Student: The target is a DUF3876 domain-containing protein from Dysgonomonadaceae, possibly just one domain of it: MKKKKRPRKQPFAQCPLVHLTGRWVNNSGSPPVRIYKGSHSYHIEFEYQDGTKVDTRIAVVQDKMIFDMFGRIELAYDEENDLLLVASEGSYKRDSLE

The starting design is a 67-residue minibinder: PPSFEEIVERLLRSFGLDQSAVEEAAERFRRYLERRGYPFDDPEAVAAALRQFAYAFLRFLERLRRQ

Predicted starting complex, target first:
Amino acid sequence: MKKKKRPRKQPFAQCPLVHLTGRWVNNSGSPPVRIYKGSHSYHIEFEYQDGTKVDTRIAVVQDKMIFDMFGRIELAYDEENDLLLVASEGSYKRDSLE
Amino acid sequence: PPSFEEIVERLLRSFGLDQSAVEEAAERFRRYLERRGYPFDDPEAVAAALRQFAYAFLRFLERLRRQ
């Protein structure tokens, strides 16, 4: 017995948000981010140097991942290099050391 | 008590932005807070929002300077 699973149709949105969960760091001075599943949606959380955190919902619109930080910001995943691309901040690597 | 504009624009002028940039940045911050449901007629709520979002807003201002 098999459950039917709809195949992916989108050429760029290959990775579901669940794969992006975790902490990500940028070595050019941008604040670390954490992606996590909230009650109803995925969130991106920025951690600033004074310990304050700002999180916002990630919306998926026409296979684009976007969030609001003083305007709409695009989030993308570079699967080849395993990089989180945050349009306002640059490229992030996973923080395997936490 | 000082208004939202007085608090935010005074802070923004201390960063050396010119007046048109100050007005644009303050409007962006206002719209952001409106989308999050902050009350603008309460000076304590405005001050709390500034403390919570200060670093995030500074990152946005740095992007504006590059444009």
């Amino acid at each position: 017995m098999k459950k039917k699973k709809r195949p992916r149709k989108q050429p760029f949105a290959q990775c579901p948000l669940v794969h992006l969960t975790g902490r990500w760091v940028n070595n050019s001075g941008s604040p670390p981010v954490r992606i996590y599943k909230g009650s109803h949606s995925y969130h991106i959380e920025f951690e600033y140097q004074d310990g304050t955190k700002v999180d916002t919902r990630i919306a998926v619109v026409q296979d684009k991942m976007i969030f609001d930080m003083f305007g709409r910001i695009e989030l993308a995943y570079d699967e080849e290099n395993d990089l989180l691309l945050v349009a306002s901040e640059g490229s992030y690597k996973r923080d395997s050391l936490e | 008590p000082p208004s939202f504009e007085e608090i935010v624009e005074r802070l923004l002028r201390s960063f050396g932005l010119d007046q048109s940039a100050v007005e644009e940045a303050a409007e962006r911050f206002r719209r952001y807070l409106e989308r999050r449901g902050y009350p603008f007629d309460d000076p304590e709520a405005v001050a709390a929002a500034l403390r919570q979002f200060a670093y995030a807003f500074l990152r946005f201002l740095e992007r504006l300077r590059r444009q």

Where do they meet?

Tutor: The binder's second and third helices lie against target strand residues, including Y48, V54, D55, D68 and E89, and loop residues, including S30, P31, D50, M69, F70 and S88. Structures here are computed, not measured, and each change's effect is inferred from how a structure prediction model scores the interface. Every change is made in the binder, on the current lead, meaning the best design so far.

Student: In the starting design, F29 rests on target F70, and F53 on target V54. What do F29S and F53Y do together?

Tutor: They are predicted to impair binding, and the binder has no reliable placement. Serine removes a ring and tyrosine adds a hydroxyl beside a nonpolar side chain, so either could be responsible.

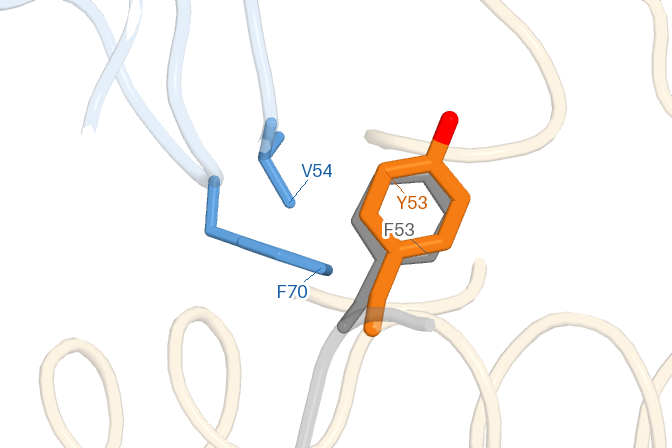
F53Y near target V54 and F70, with the old side chain gray, the new one orange and target residues blue. These views use one predicted model apiece and draw its polar contacts as dashes; some don't hold up in repeat predictions, and the text doesn't count them.

Student: What about L11V, Y32F and E62R? Y32 lies against target D68, M69 and F70, while the other two have no consistent target contact.

Tutor: The variant is level with the current lead by the score and is not adopted. F32 keeps M69 and F70 but loses D68, and V11 and R62 make no lasting contact. Individual effects could be small or could cancel.

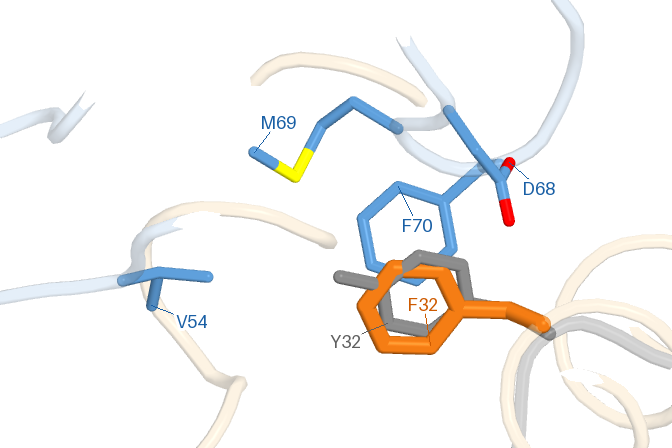
Y32F beside target V54, D68, M69 and F70.

Student: R28 hydrogen-bonds to the target's F70 backbone, A56 sits against its Y48 and F70, and R63 touches its S88. How do R28P, A56G and R63P fare?

Tutor: They are predicted to impair binding severely, leaving no dependable pose. Proline disrupts helical hydrogen bonding and glycine makes helices more flexible, so the fold may suffer along with the contacts.

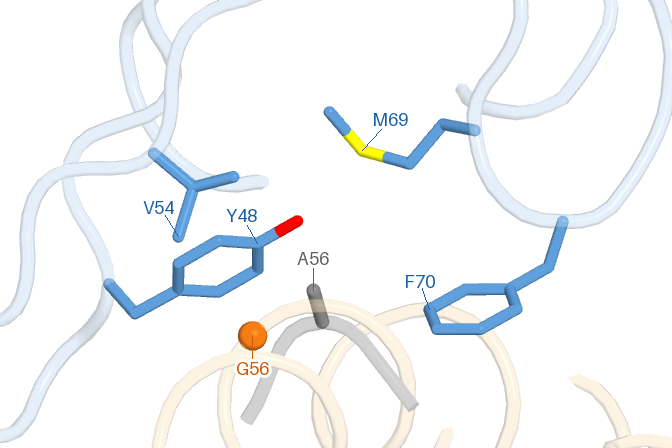
A56G among target Y48, V54, M69 and F70.

Student: And R35F, R36S and F53L? R35 forms a salt bridge with target D68, R36 hydrogen-bonds to the target's D55 backbone, and F53 covers target V54.

Tutor: This variant is inferior by the score, and its position is uncertain. Phenylalanine cannot pair with a charge, serine has little reach and leucine is smaller than the ring it replaces, but their effects cannot be separated.

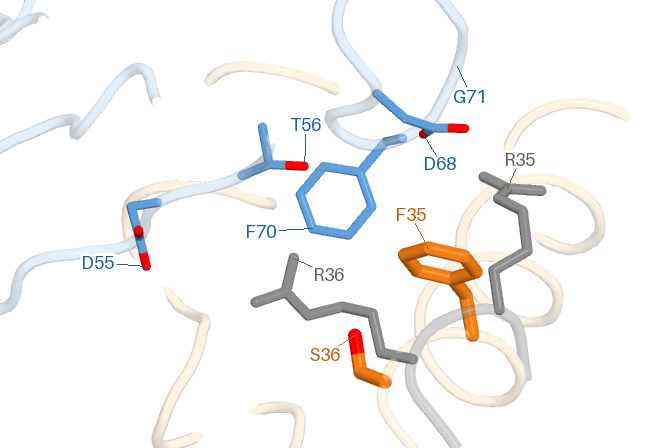
R35F and R36S near target D55, T56, D68, F70 and G71.

Student: R59 hydrogen-bonds to target S30, touches P31 and forms a salt bridge with E89. What if R59L joins R28K, at the contact with the target's F70 backbone?

Tutor: The pair is predicted to impair binding, and no clear pose emerges. Leucine offers nothing polar to E89, and lysine may not reproduce arginine's backbone hydrogen bond. Either loss could matter.

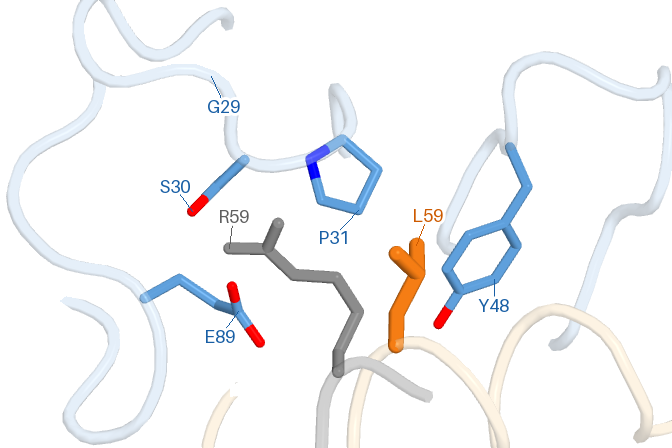
R59L beside target G29, S30, P31, Y48 and E89.

Student: Y55 lies across target Y48, Q49 and D50, and R63 meets target S88. What comes of Y55E with R63G?

Tutor: By the score, the result is inferior, with no trustworthy placement. Glutamate may be repelled by D50, while glycine removes a side chain and may loosen the helix.

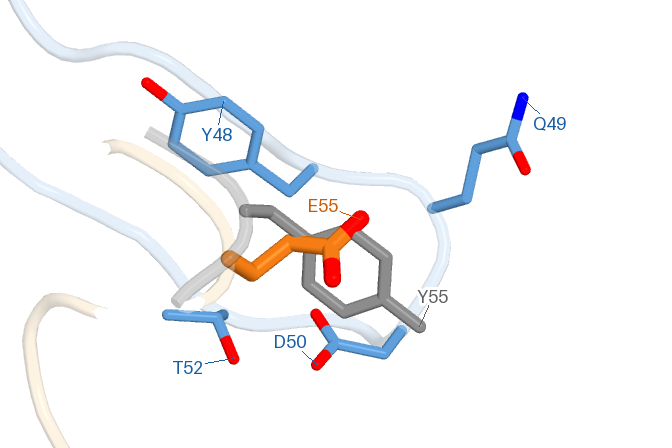
Y55E near target Y48, Q49, D50 and T52.

Student: What does F29N do alone, replacing a ring that rests on target F70?

Tutor: It is predicted to impair binding, and the pose becomes uncertain. This single change suggests that position 29 needs a large nonpolar surface, for covering F70, supporting the binder's core, or both.

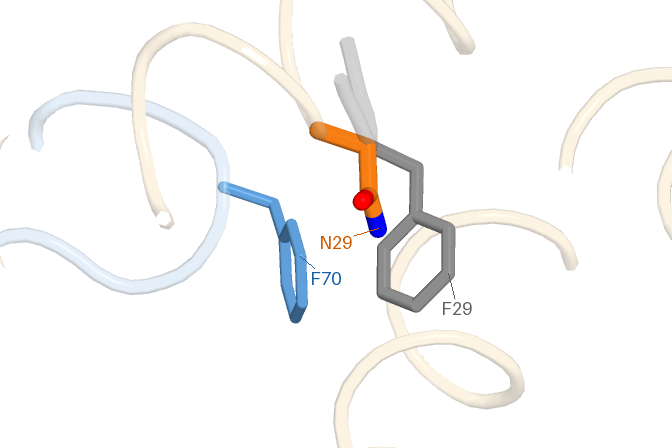
F29N next to target F70.

Student: And Y55T alone, where tyrosine spans target Y48, Q49 and D50?

Tutor: That is predicted to improve binding, and it becomes the current lead. T55 still touches Y48 and D50 and adds a hydrogen bond to D50, so a short side chain probably places its hydroxyl more usefully. Its neighbors shift too: R59 leaves target S30 and P31 and settles against Y48, while R63 moves its packing from target S88 to E89.

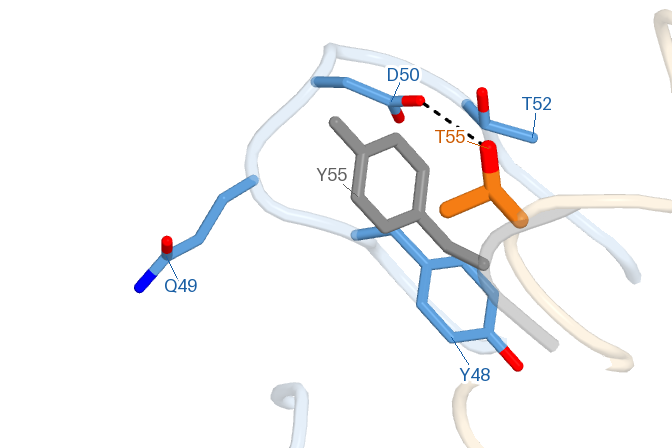
Y55T beside target Y48, Q49, D50 and T52.

Student: F57 also presses on target F70. What happens with F57D?

Tutor: The variant is far inferior by the score, and the binder cannot be placed with confidence. Aspartate puts a charge into an aromatic cluster, where shedding its water is probably costly.

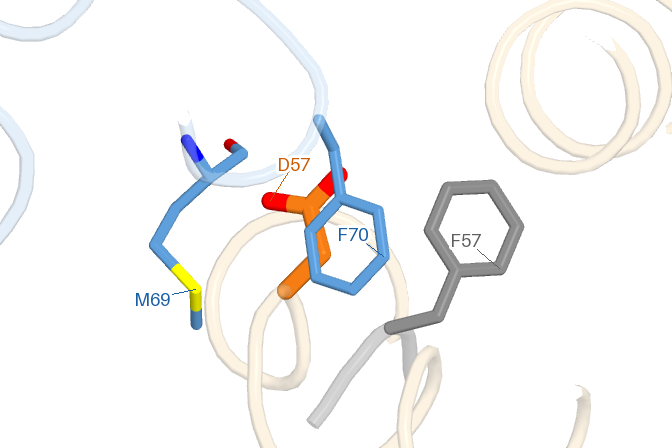
F57D near target M69 and F70, with the variant laid onto the earlier design's pose.

Student: R63 now hydrogen-bonds to the target's S88 backbone and lies against its E89, forming a salt bridge. How does R63L compare?

Tutor: It is superior by the score and takes over as current lead, retaining T55. L63 nestles against S88 and E89 without either polar bond. Leucine favors helices and may fit well here, but the contacts alone do not explain the gain.

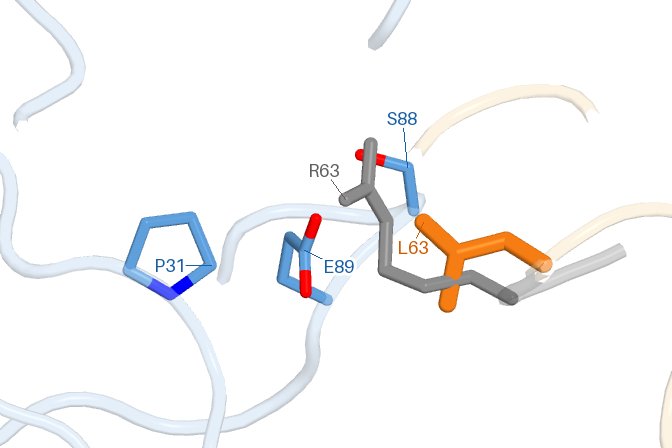
R63L near target P31, S88 and E89.

Student: Y32 touches target D68, M69 and F70, R36 bonds to the target's D55 backbone, and F60 rests on its F70. What about Y32I, R36L and F60W?

Tutor: Together they are predicted to impair binding greatly, and no convincing pose remains. Isoleucine lacks the flat ring, leucine cannot make that hydrogen bond and tryptophan may crowd F70. This variant cannot apportion the blame.

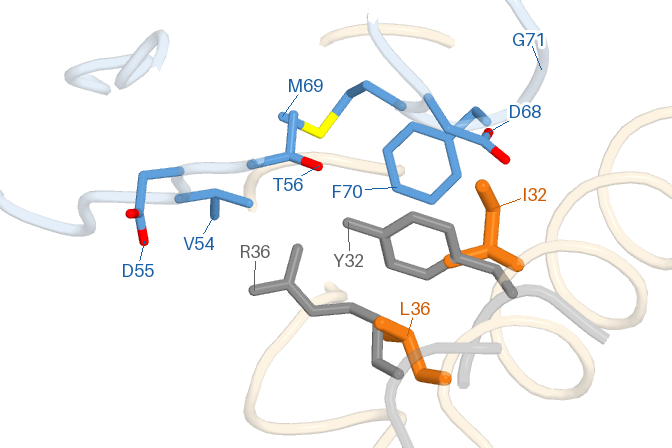
Y32I and R36L near target V54, D55, T56, D68, M69, F70 and G71.

Student: What of Y32F by itself, at that same patch of target D68, M69 and F70?

Tutor: It is inferior to the current lead by the score. F32 keeps the same partners, while T55 gains target T52 and L63 loses target S88. The hydroxyl may help beside D68, although no hydrogen bond shows this. The earlier neutral result involved other changes and a different lead.

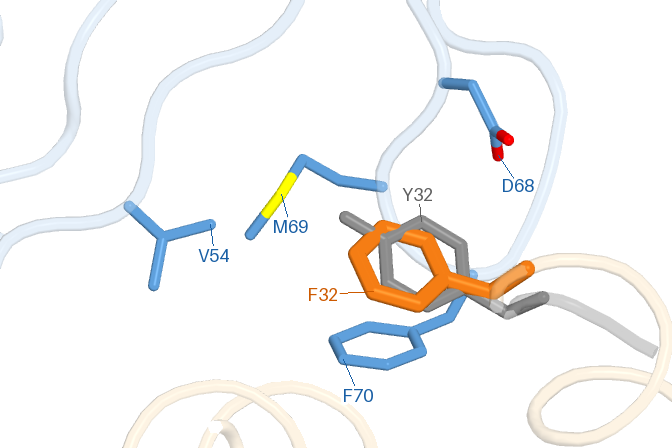
Y32F against target V54, D68, M69 and F70.

Student: In the current lead, R59 hydrogen-bonds to target S30, rests on Y48 and pairs with E89, while L63 touches target S88 and E89. What do R59H and L63K do?

Tutor: They are predicted to improve binding, and both carry forward. H59 fits against P31, Y48 and E89 and hydrogen-bonds to E89. K63 lies along E89 and takes over the salt bridge and the S30 hydrogen bond. A compact ring plus a flexible cation plausibly suits this corner, though neither earns the credit alone.

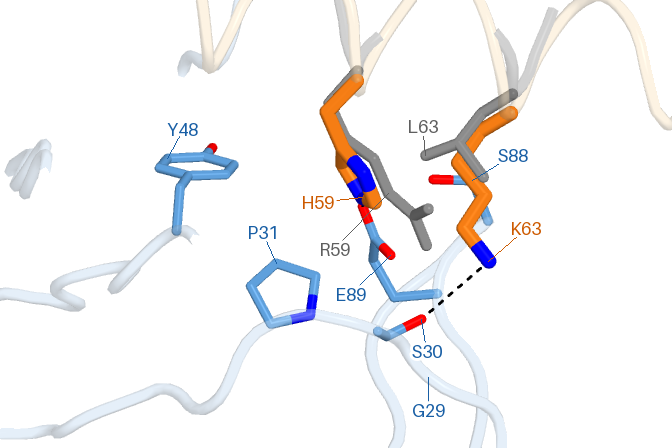
R59H and L63K among target G29, S30, P31, Y48, S88 and E89.

Student: T55 touches target Y48 and D50 and hydrogen-bonds to D50. How does T55R fare?

Tutor: The change is predicted to impair binding. R55 touches both residues, but the hydrogen bond disappears and no salt bridge replaces it. Opposite charge is apparently not enough, and arginine may be too long to address D50 from here.

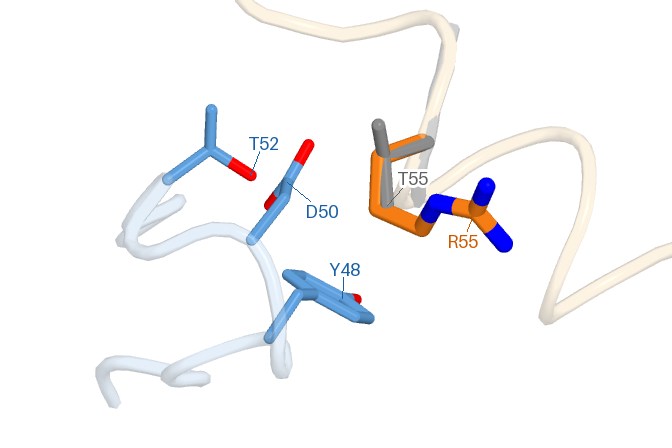
T55R beside target Y48, D50 and T52.

Student: And R35M, at the salt bridge with target D68?

Tutor: By the score, it is greatly inferior. M35 still touches D68 but is uncharged, which suggests that the charge pairing matters much more than contact alone.

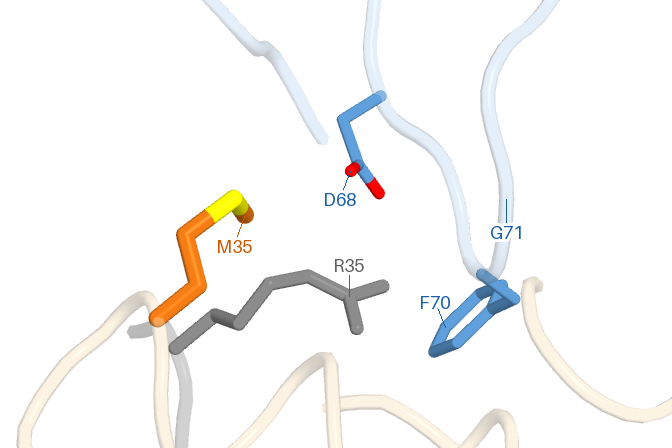
R35M near target D68, F70 and G71.

Student: Y32 still lies against target D68, M69 and F70. What does Y32F do now that H59 and K63 are present?

Tutor: Again it is predicted to impair binding. The ring keeps the same partners, so the contacts give no explanation, but the repeat supports a preference for tyrosine in these leads.

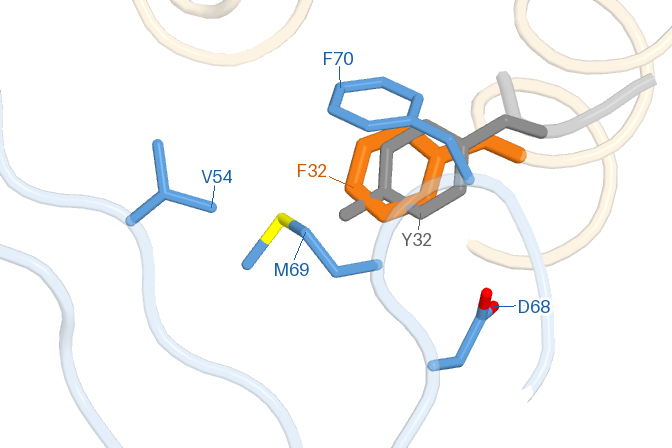
Y32F alongside target V54, D68, M69 and F70.

Student: A21 has no regular target contact, and F29 leans on target F70. What about A21Q with F29N?

Tutor: That variant is far inferior by the score and lacks a reliable pose. F29N is unfavorable alone in the starting design, so losing the ring is the likelier cause, though A21Q may contribute.

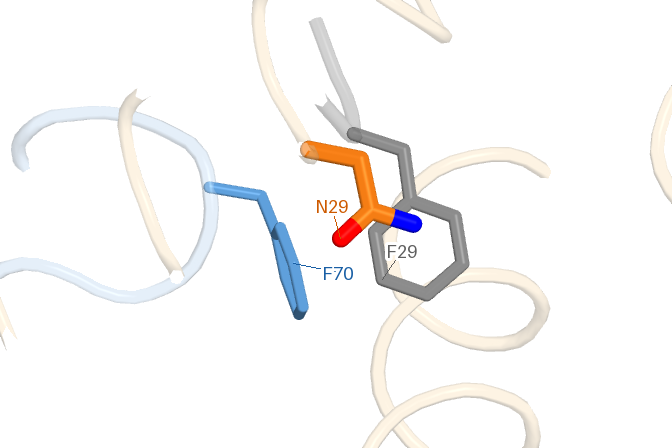
F29N beside target F70.

Student: What does R36L do alone, where arginine hydrogen-bonds to the target's D55 backbone?

Tutor: It is predicted to impair binding sharply. L36 makes no lasting target contact, probably because it has neither the reach nor a side-chain donor for that strand. This loss may also contribute to the results of the earlier combinations that replace R36.

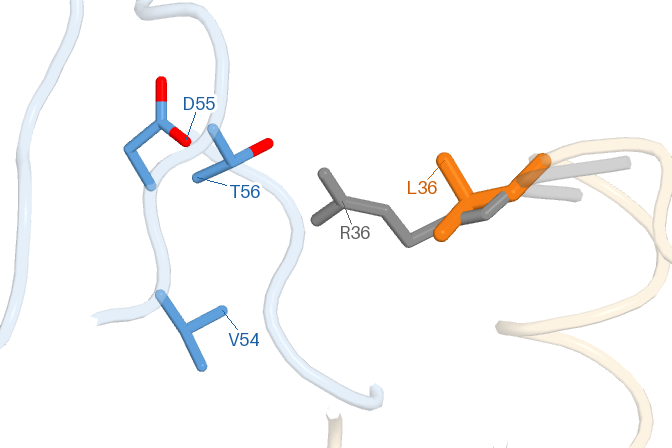
R36L near target V54, D55 and T56.

Student: F15 in the first helix, and A26 and R31 in the second, have no consistent target contact. What happens with F15H, A26I and R31N?

Tutor: The variant is superior by the score and becomes the current lead. None of the new residues holds on to the target either, so contacts do not explain the gain. An effect on the binder's own helices is possible, but no single change can be credited.

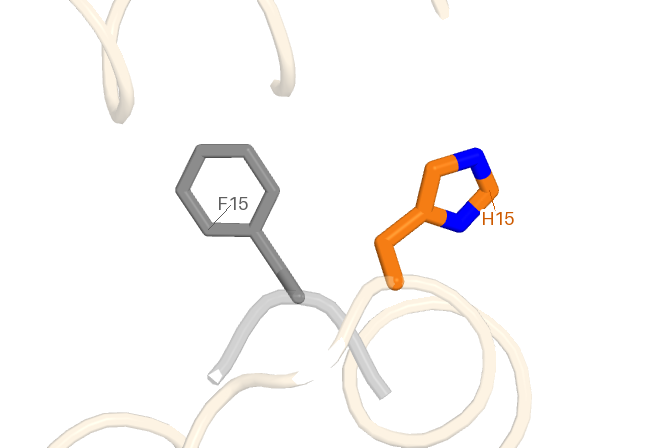
F15H, with no target residue close enough to be drawn.

Student: Which design is best overall?

Tutor: That last variant, which is far superior to the start by the score and has a confidently predicted interface. It differs from the start by F15H, A26I, R31N, Y55T, R59H and R63K: PPSFEEIVERLLRSHGLDQSAVEEAIERFRNYLERRGYPFDDPEAVAAALRQFATAFLHFLEKLRRQ

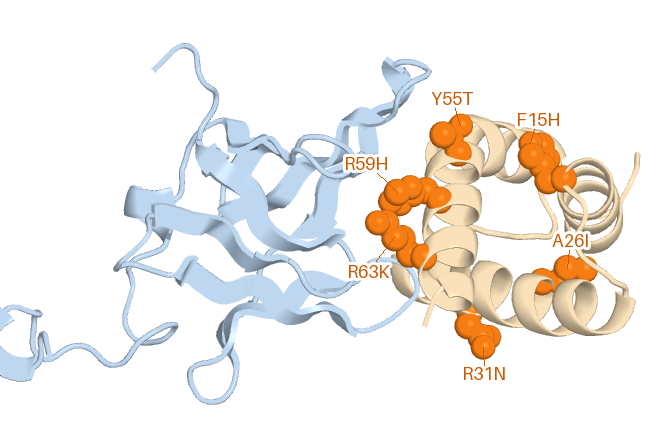
The whole final complex, with the target pale blue, the binder pale orange and side chains that differ from the start as orange spheres.

Student: So what does this target want from a binder?

Tutor: The predictions favor a nonpolar, largely aromatic cradle for target F70, built from binder F29, Y32, A56, F57 and F60, with F53 against target V54. Single changes support keeping F29 and F57, and tyrosine over phenylalanine at 32. The case for F53, A56 and F60 rests on contacts and combined changes.

Around that cradle, they favor well-placed polar groups. Binder R35 pairs with target D68 and R36 reaches the target's D55 backbone, and a nonpolar replacement for either is very costly. Binder R28 and Q52 also bond to the target backbone, at F70 and K53, though neither is tested alone. Position 55 does best with threonine's short hydrogen-bonding side chain beside target D50. Binder H59 and K63 together suit target S30, P31, Y48 and E89, although leucine's gain over arginine at 63 suggests that a charge there is optional.

The predictions argue against polar or charged replacements for the rings at 29 and 57, against losing the arginines at 35 and 36, and against long side chains at 55. Proline and glycine in the contacting helices also look best avoided, though they appear only alongside other changes.